# Substitutions in an antibody Fv directed at an AsnC/Lrp ligand binding domain

The target was a transcription regulator AsnC/Lrp ligand binding domain-containing protein from unclassified bacteria.

Target sequence: MNVAFLLLTLDGNTPAQVAREARNLPGVSEVYATLGPYDVVVVARTELSRDIPALADRLRKIHGVAQVVTCVAV

Starting Fv, numbered sequentially along each chain: VH: EVQLVESGGGLVQPKGSLKLSCAASGFTFSDSTMNWVRQAPGKGLEWVARIRIKANDYATYYADSVKDRFTISRDDSQSMLYLQMNNLKTEDTAMYYCVRLGREKRSLGLYFFFIYWGQGTLVTVSA VL: DIQMTQSTSSLSASLGDRVTISCRASQDIDRYLNWYQQKPDGTVKVLIYYASRLESGVPSRFSGSGSGTDYSLTISNLEQEDIATYFCQQTFSFPPTFGGGTKLEIK

A model of the two together, with the target as the first chain:
Amino acid sequence: MNVAFLLLTLDGNTPAQVAREARNLPGVSEVYATLGPYDVVVVARTELSRDIPALADRLRKIHGVAQVVTCVAV
Amino acid sequence: EVQLVESGGGLVQPKGSLKLSCAASGFTFSDSTMNWVRQAPGKGLEWVARIRIKANDYATYYADSVKDRFTISRDDSQSMLYLQMNNLKTEDTAMYYCVRLGREKRSLGLYFFFIYWGQGTLVTVSA
Amino acid sequence: DIQMTQSTSSLSASLGDRVTISCRASQDIDRYLNWYQQKPDGTVKVLIYYASRLESGVPSRFSGSGSGTDYSLTISNLEQEDIATYFCQQTFSFPPTFGGGTKLEIK
């Protein structure tokens, strides 16, 4: 099981709306609205390591997601 | 000192075309999501189009009423926003505003609103 | 799309009055509602975001309230400069949509 933290900045959509769409994506286990330099943190748990960059690409397509930074747990 | 100055409005016949421009100054244009909002005479406000920044591949979004007829674009080097309007209809008659999306982050959340508005340019579509 | 309704299109009041403008959403918008002021010369500015938070530089006589589908803007101690049309806007679900506006006049 691969674990990653995907750190999102938003422009033009709310954390609530982004979180709702993100929770529907495969591999997403938790979604948090956050203070600080990022607006949403997505916790992903996947069976294949290649599913993490695929999820990052799907997150970038959600309306209002500006940047996605991926932090893979080791 | 933020300024948004629209131009290019005028009188045009149905099925005609028109290109609107918006010159921006007083802020970092390339970091800003930009929008067009319109107001038909005596009516309310209607969001028309949005264009995002380079980091989002300049993704564009349109109201259903203008989809496939209008094209929003930007030139970051000149701080210009554009709206190409094709196949114009009488219902497109409106004042068109260039608008910057504002962002406010507080301890209770993240909020968006149209923070700066130009003075508008009038488009009249009349047979 | 979420439809926003301002049932009162025009409203007259006297200087010093307290005025309340209503706005209703076609579904729960979780307080993601903004208020804009459009002056007679056409200039537009945001007054309130997230139902009740006052934008910087906006006089404290403006206040917003509401939750769910029902929201209101209140202007206390009405002044001449408050002659304008007021629009609500939801930002809960894309695309952002506006109410039809409430024109405020001073008698």
């Amino acid at each position: 099981m691969n674990v990653a933290f995907l750190l999102l900045t938003l422009d033009g959509n709310t954390p609530a709306q982004v979180a709702r769409e993100a929770r529907n994506l495969p591999g997403v286990s938790e979604v948090y609205a956050t203070l600080g330099p990022y607006d949403v943190v997505v916790v992903a748990r996947t069976e294949l390591s290649r599913d993490i960059p695929a999820l990052a690409d799907r997150l970038r397509k959600i309306h209002g997601v500006a940047q996605v930074v991926t932090c893979v747990a080791v | 000192e933020v300024q948004l100055v629209e131009s290019g409005g005028g009188l045009v016949q149905p099925k005609g075309s028109l290109k609107l421009s918006c010159a921006a100054s007083g802020f970092t244009f390339s970091d800003s999501t930009m929008n067009w909002v319109r107001q038909a005479p005596g009516k309310g406000l209607e969001w028309v189009a949005r264009i995002r920044i380079k980091a989002n591949d300049y993704a564009t979004y349109y109201a259903d009423s203008v989809k496939d007829r209008f094209t929003i674009s930007r030139d970051d080097s000149q701080s210009m926003l554009y709206l190409q309007m094709n196949n114009l209809k009488t219902e497109d008659t409106a004042m068109y505003y260039c608008v910057r999306l504002g962002r406010e982050k507080r301890s209770l959340g993240l909020y968006f609103f149209f923070i700066y508005w130009g003075q508008g340019t009038l488009v009249t579509v009349s047979a | 799309d979420i439809q926003m309704t301002q049932s009162t299109s025009s409203l007259s009041a006297s200087l010093g009055d307290r005025v309340t403008i209503s706005c209703r959403a076609s579904q729960d918008i979780d307080r993601y509602l903004n208020w804009y002021q459009q002056k007679p010369d056409g200039t537009v500015k945001v007054l309130i975001y997230y139902a009740s938070r006052l934008e910087s530089g906006v006089p404290s006589r403006f206040s917003g309230s509401g939750s769910g589908t029902d929201y209101s803007l209140t202007i206390s101690n009405l002044e001449q400069e408050d002659i304008a049309t007021y629009f609500c806007q939801q930002t809960f679900s894309f695309p952002p949509t506006f109410g039809g506006g409430t024109k405020l006049e001073i008698k």

All structures and binding effects described here were computed rather than measured, and may be mistaken.

## Round 1: heavy L110Y, heavy F112V and light Y32Q

This variant was predicted to bind more weakly than the starting design, which remained the running best. Heavy L110 had rested against target L10, P15 and D39, heavy F112 against target L10 through N13, and light Y32 against target T14. The variant could not be placed reliably, so its contacts were unknown. Crowding at 110 or lost aromatic surface might have been responsible.

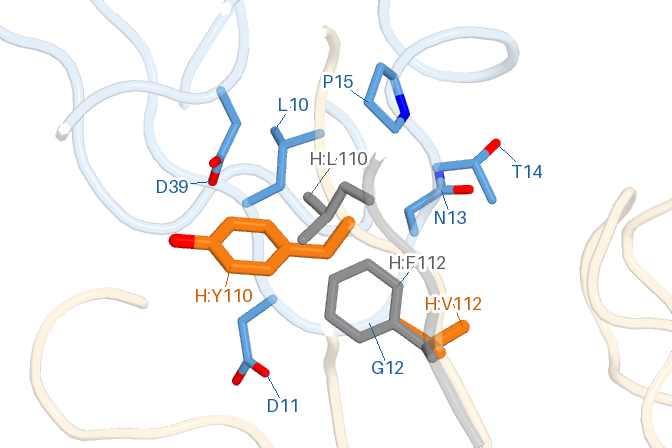
Heavy L110Y and F112V, overlaid on the earlier pose near target L10 through P15 and D39, with old side chains gray, new ones orange and target residues blue. Throughout, dashed lines are the polar contacts of just the one model drawn; some don't hold up in repeat predictions, and the text doesn't count them.

## Round 2: heavy L101R

The predicted affinity of heavy L101R came out behind that of the running best. The leucine, in CDR-H3, had only grazed target D11 and G12. Although arginine might seem a natural partner for D11, no dependable pose emerged. The leucine may have mattered more for shaping the loop than for touching the target.

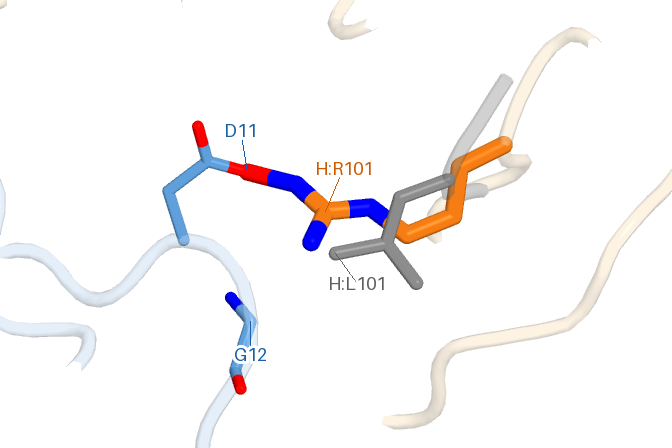
Heavy L101R beside target D11 and G12.

## Round 3: heavy L110M, light S93L and light F94Y

This variant was modelled as a weaker binder than the running best. Besides altering the heavy-chain contact with target L10, P15 and D39, it changed CDR-L3, where S93 had brushed target Q17 and F94 had leaned on target H63. Each replacement was longer or bulkier, but the pose was uncertain and none could be singled out.

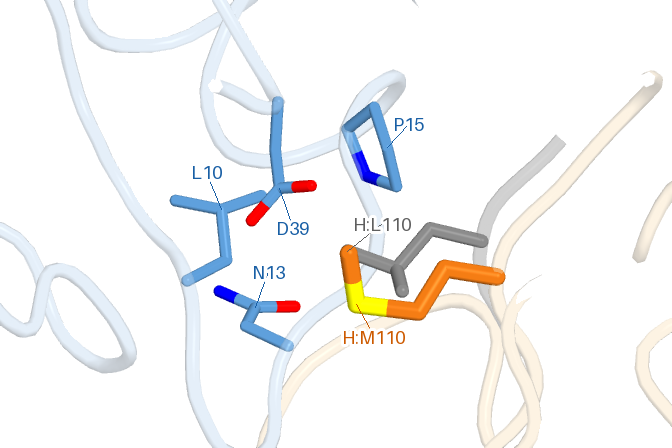
Heavy L110M near target L10, N13, P15 and D39.

## Round 4: heavy S107E

Set against the running best, heavy S107E was predicted to be an equivalent binder, and it was not retained. Serine and glutamate both made only glancing contact with target L35, suggesting that this part of CDR-H3 had room for a charge but offered it no partner.

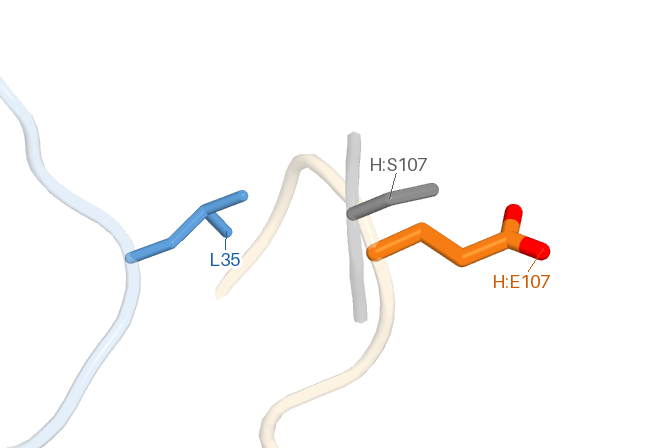
Heavy S107E beside target L35.

## Round 5: heavy N56M, heavy S107N and light F92A

The computed affinity of this variant fell behind that of the running best. Heavy N56 had hydrogen-bonded to the backbone of target V65 and A66, heavy S107 had skimmed target L35, and the backbone of light F92 had bonded to target Q17. Methionine lacks asparagine's amide, and alanine removes an aromatic ring, but without a trustworthy pose the cause remained open.

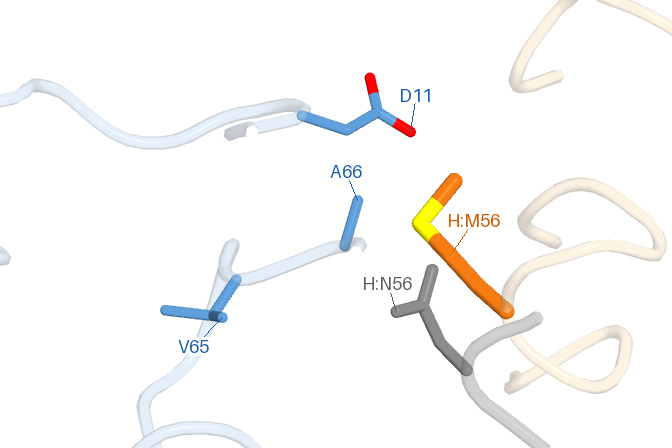
Heavy N56M near target D11, V65 and A66.

## Round 6: heavy R52H, heavy L110V and light E55Q

This variant was predicted to bind more strongly than the running best, and replaced it. Heavy R52 had lain against target G64 and bonded to the backbone of V65, whereas histidine only brushed D11 and H63. Heavy V110 kept target P15 but lost leucine's contacts with L10 and D39. Light position 55 made no lasting contact with either side chain. These sparser contacts did not explain the gain.

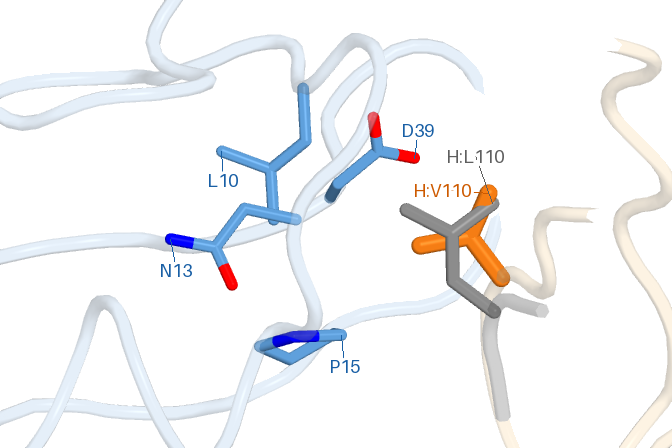
Heavy L110V near target L10, N13, P15 and D39.

## Round 7: heavy N56V and light Y32S

Set against the running best, this pair gave a stronger predicted binder and was carried forward. Heavy N56 had by now come to rest against target A66, and valine kept that contact, offering a nonpolar surface suited to alanine's methyl group. Light S32 largely withdrew from target T14, while heavy V110 gained contact with target L10. The smaller light-chain residue may have let CDR-H3 settle more snugly.

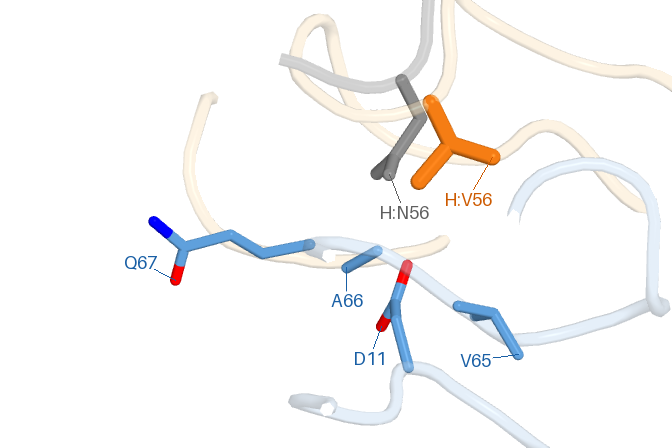
Heavy N56V near target D11, V65, A66 and Q67.

## Round 8: heavy K105W and light F92D

The predicted affinity of this variant came out far behind that of the running best. Heavy K105 had formed a salt bridge with target D39, hydrogen-bonded to the backbone of T34, G36 and Y38, and lain along L35. Tryptophan could not reproduce this network around a positive charge. That was a plausible cause, but light F92 had also been in contact with target R20, and the variant gave no reliable pose.

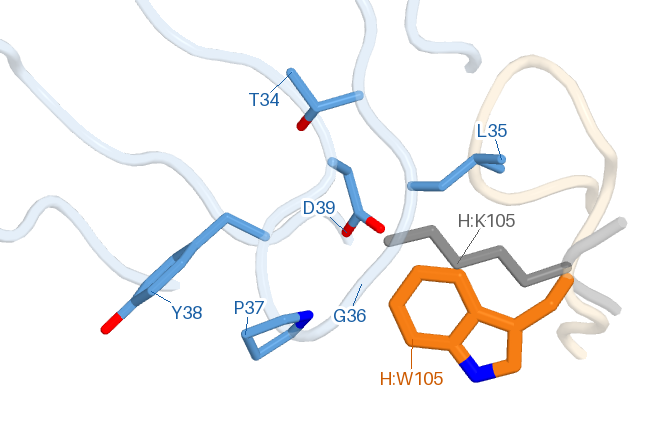
Heavy K105W beside target T34 through D39.

## Round 9: heavy L101A

Heavy L101A was modelled as a far weaker binder than the running best. The leucine had scarcely reached target G12, yet trimming it left the complex without a credible pose. Together with the arginine result, this suggested a structural role, perhaps supporting CDR-H3, that required a sizeable nonpolar side chain.

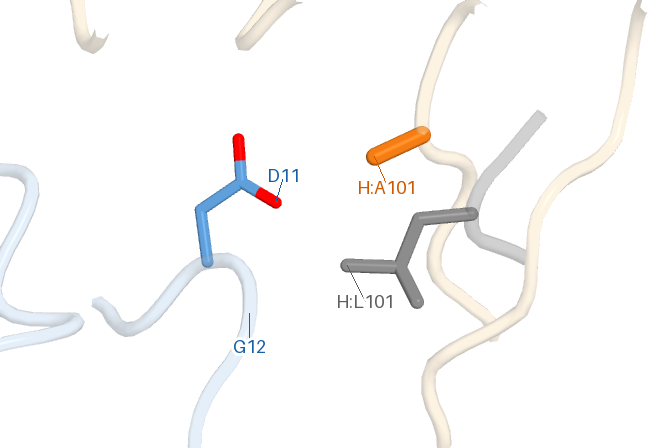
Heavy L101A beside target D11 and G12.

## Round 10: heavy R103I, heavy R106M and heavy F112I

Set against the running best, this variant was expected to bind far more weakly. Heavy R103 had formed a salt bridge with target D39, R106 had grazed target L35, and F112 had covered target L10 through N13. The substitutions stripped CDR-H3 of positive charge and a broad ring together. Either loss could have mattered, and the new pose was too uncertain to interpret.

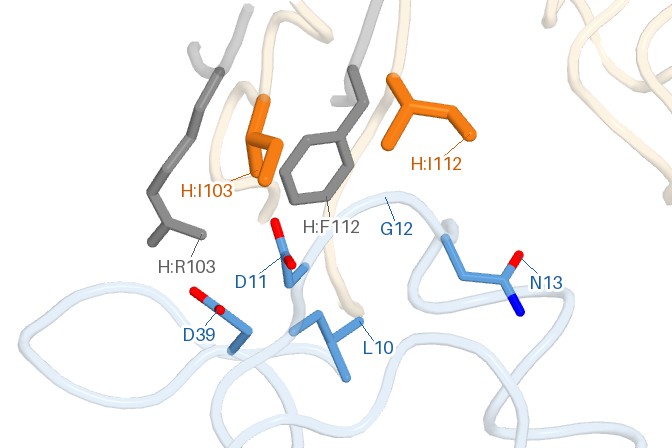
Heavy F112I and R103I, overlaid on the earlier pose near target L10 through N13 and D39.

## Round 11: heavy S107G, heavy F112I and light F92L

The computed affinity again fell far behind that of the running best, with no dependable pose. Heavy S107 had only skimmed target L35, whereas light F92 had rested on target R20 and heavy F112 on target L10 through N13. Every variant lacking F112 had now lost ground, consistent with a flat ring suiting the exposed backbone around target G12, although it was never replaced alone.

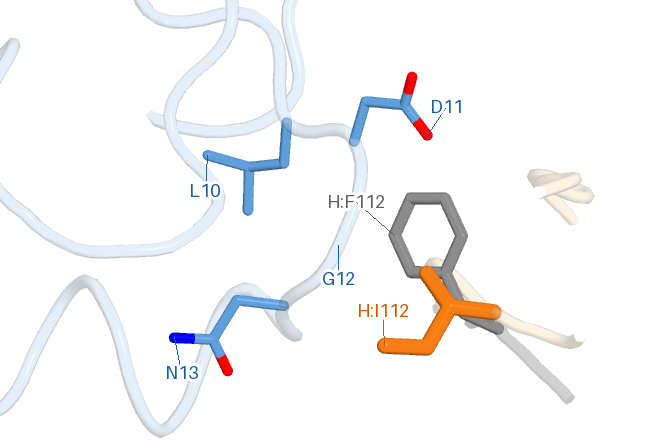
Heavy F112I beside target L10 through N13.

## Round 12: heavy H52R, heavy A55L and heavy L108V

This variant was a stronger predicted binder than the running best, and succeeded it. Heavy H52 had by then been hydrogen-bonding to target D11 and H63. The restored arginine formed a salt bridge with D11 while reaching G64 and the backbone of V65. Heavy L55 lay against target A66 and Q67, where alanine had just brushed A66. Heavy position 108 made no persistent contact before or after, and heavy K105 drew against target D39. Charge pairing and added nonpolar coverage could both have helped.

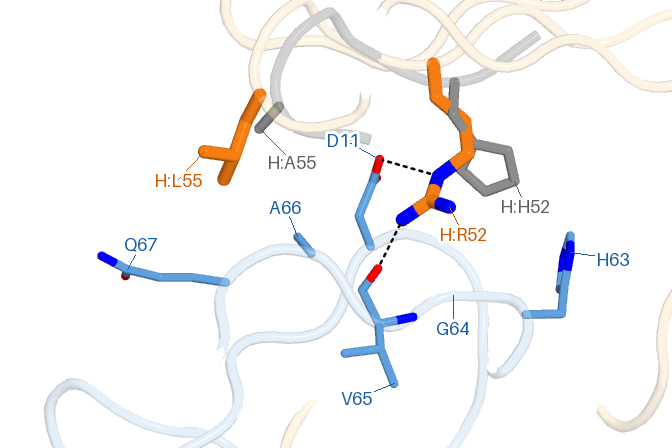
Heavy H52R and A55L near target D11 and H63 through Q67.

## Round 13: heavy T33V

Heavy T33V was predicted to bind more strongly than the running best and was retained. In CDR-H1, threonine had hydrogen-bonded to target D11, whereas the similarly shaped valine simply rested against it. With heavy R52 already pairing with that carboxylate, the hydroxyl may have been dispensable and a nonpolar neighbour more useful.

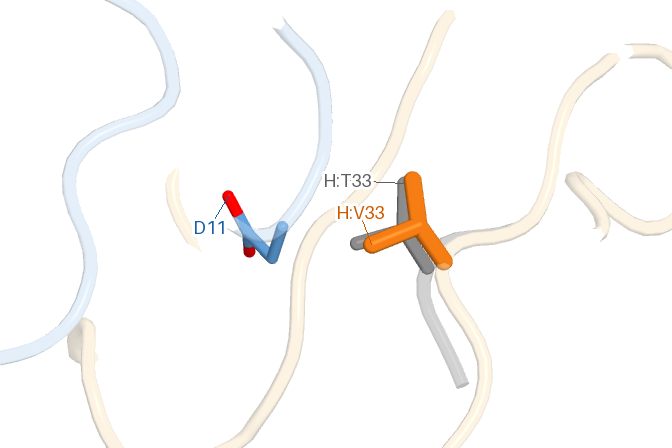
Heavy T33V beside target D11.

## Round 14: heavy G109D, heavy V110A and light F92L

The modelled affinity of this variant came out far behind that of the running best. Heavy G109 had grazed target L35, while aspartate grazed P15 and A33. Heavy A110 kept target P15 and D39 but lost L10, and light L92 only brushed N13 and Q17, where phenylalanine had sat against Q17. Heavy R103 gained a hydrogen bond to the target L10 backbone, apparently too little compensation. Looser packing, or lost glycine flexibility, could have explained the drop.

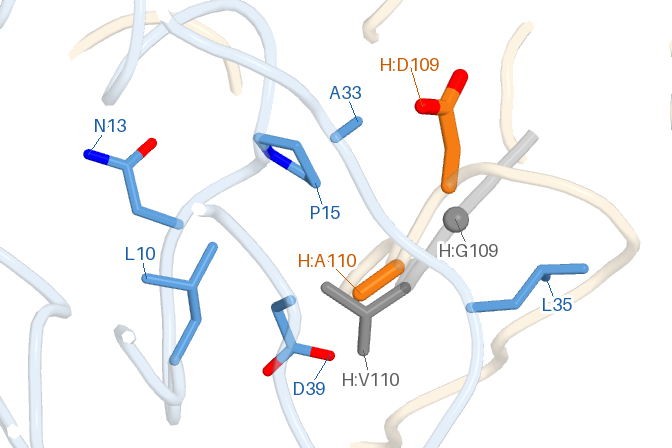
Heavy V110A and G109D near target L10, N13, P15, A33, L35 and D39.

## Round 15: light S32Y

This reversion was a weaker predicted binder than the running best. Tyrosine restored the fuller contact with target T14 that serine lacked, so more contact did not mean a better design. The ring may have hindered the fit nearby. The result also suggested that light Y32S had contributed to the gain in round 7.

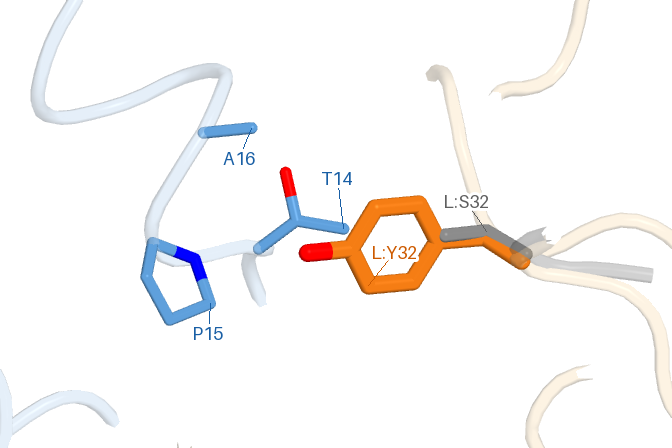
Light S32Y beside target T14, P15 and A16.

## Round 16: heavy V33I and heavy L101Y

Set against the running best, this pair was predicted to bind far more weakly. Isoleucine lay against target D11 as valine had, and tyrosine pressed on target G12, where leucine had lightly touched D11 and G12. The contacts showed no obvious defect. Crowding was possible, and the earlier results at heavy 101 made the tyrosine a suspect, without isolating it.

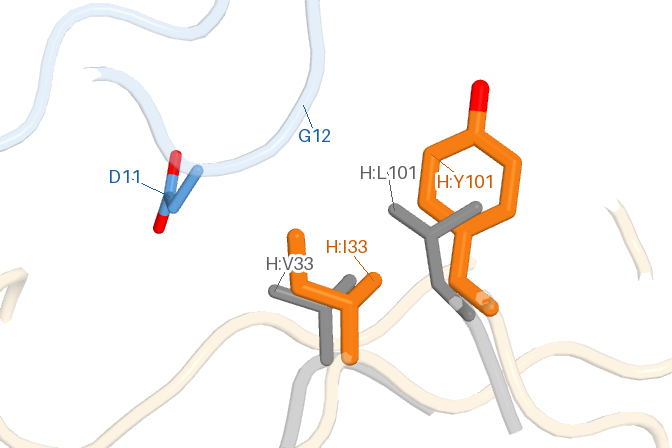
Heavy V33I and L101Y beside target D11 and G12.

## The overall best design

The design from round 13 was the best overall, with a confidently modelled interface and far stronger predicted binding than the start. It carried heavy T33V, A55L, N56V, L108V and L110V, with light Y32S and E55Q. Heavy position 52 had returned to arginine.

Final sequence: VH: EVQLVESGGGLVQPKGSLKLSCAASGFTFSDSVMNWVRQAPGKGLEWVARIRIKLVDYATYYADSVKDRFTISRDDSQSMLYLQMNNLKTEDTAMYYCVRLGREKRSVGVYFFFIYWGQGTLVTVSA VL: DIQMTQSTSSLSASLGDRVTISCRASQDIDRSLNWYQQKPDGTVKVLIYYASRLQSGVPSRFSGSGSGTDYSLTISNLEQEDIATYFCQQTFSFPPTFGGGTKLEIK

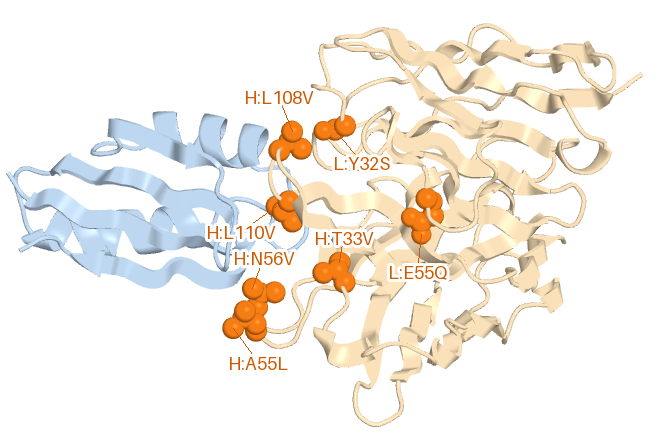
The final complex, with the target pale blue, the binder pale orange and side chains differing from the start as orange spheres.

## What the predictions favored at this target

The predictions favored positive side chains at the target's aspartates: heavy R52 at D11, and heavy R103 and K105 at D39, with the lysine also bonding to the neighbouring backbone. Around these sat nonpolar residues of fitting size. Heavy V33 met target D11, heavy L55 and V56 covered the A66 region, and heavy V110 met L10, P15 and D39. Aromatic rings completed the surface, with heavy F112 over target L10 through N13, heavy Y61 and light F94 at H63, and light F92 at Q17, to which light S93 hydrogen-bonded.

The clearest things to avoid were replacing heavy L101, despite its slight contact, and placing tyrosine rather than serine at light 32. Removing the CDR-H3 positive charges, replacing heavy F112 or light F92, and putting tyrosine, methionine or alanine at heavy 110 also accompanied weaker predicted binding, though only in combination with other substitutions.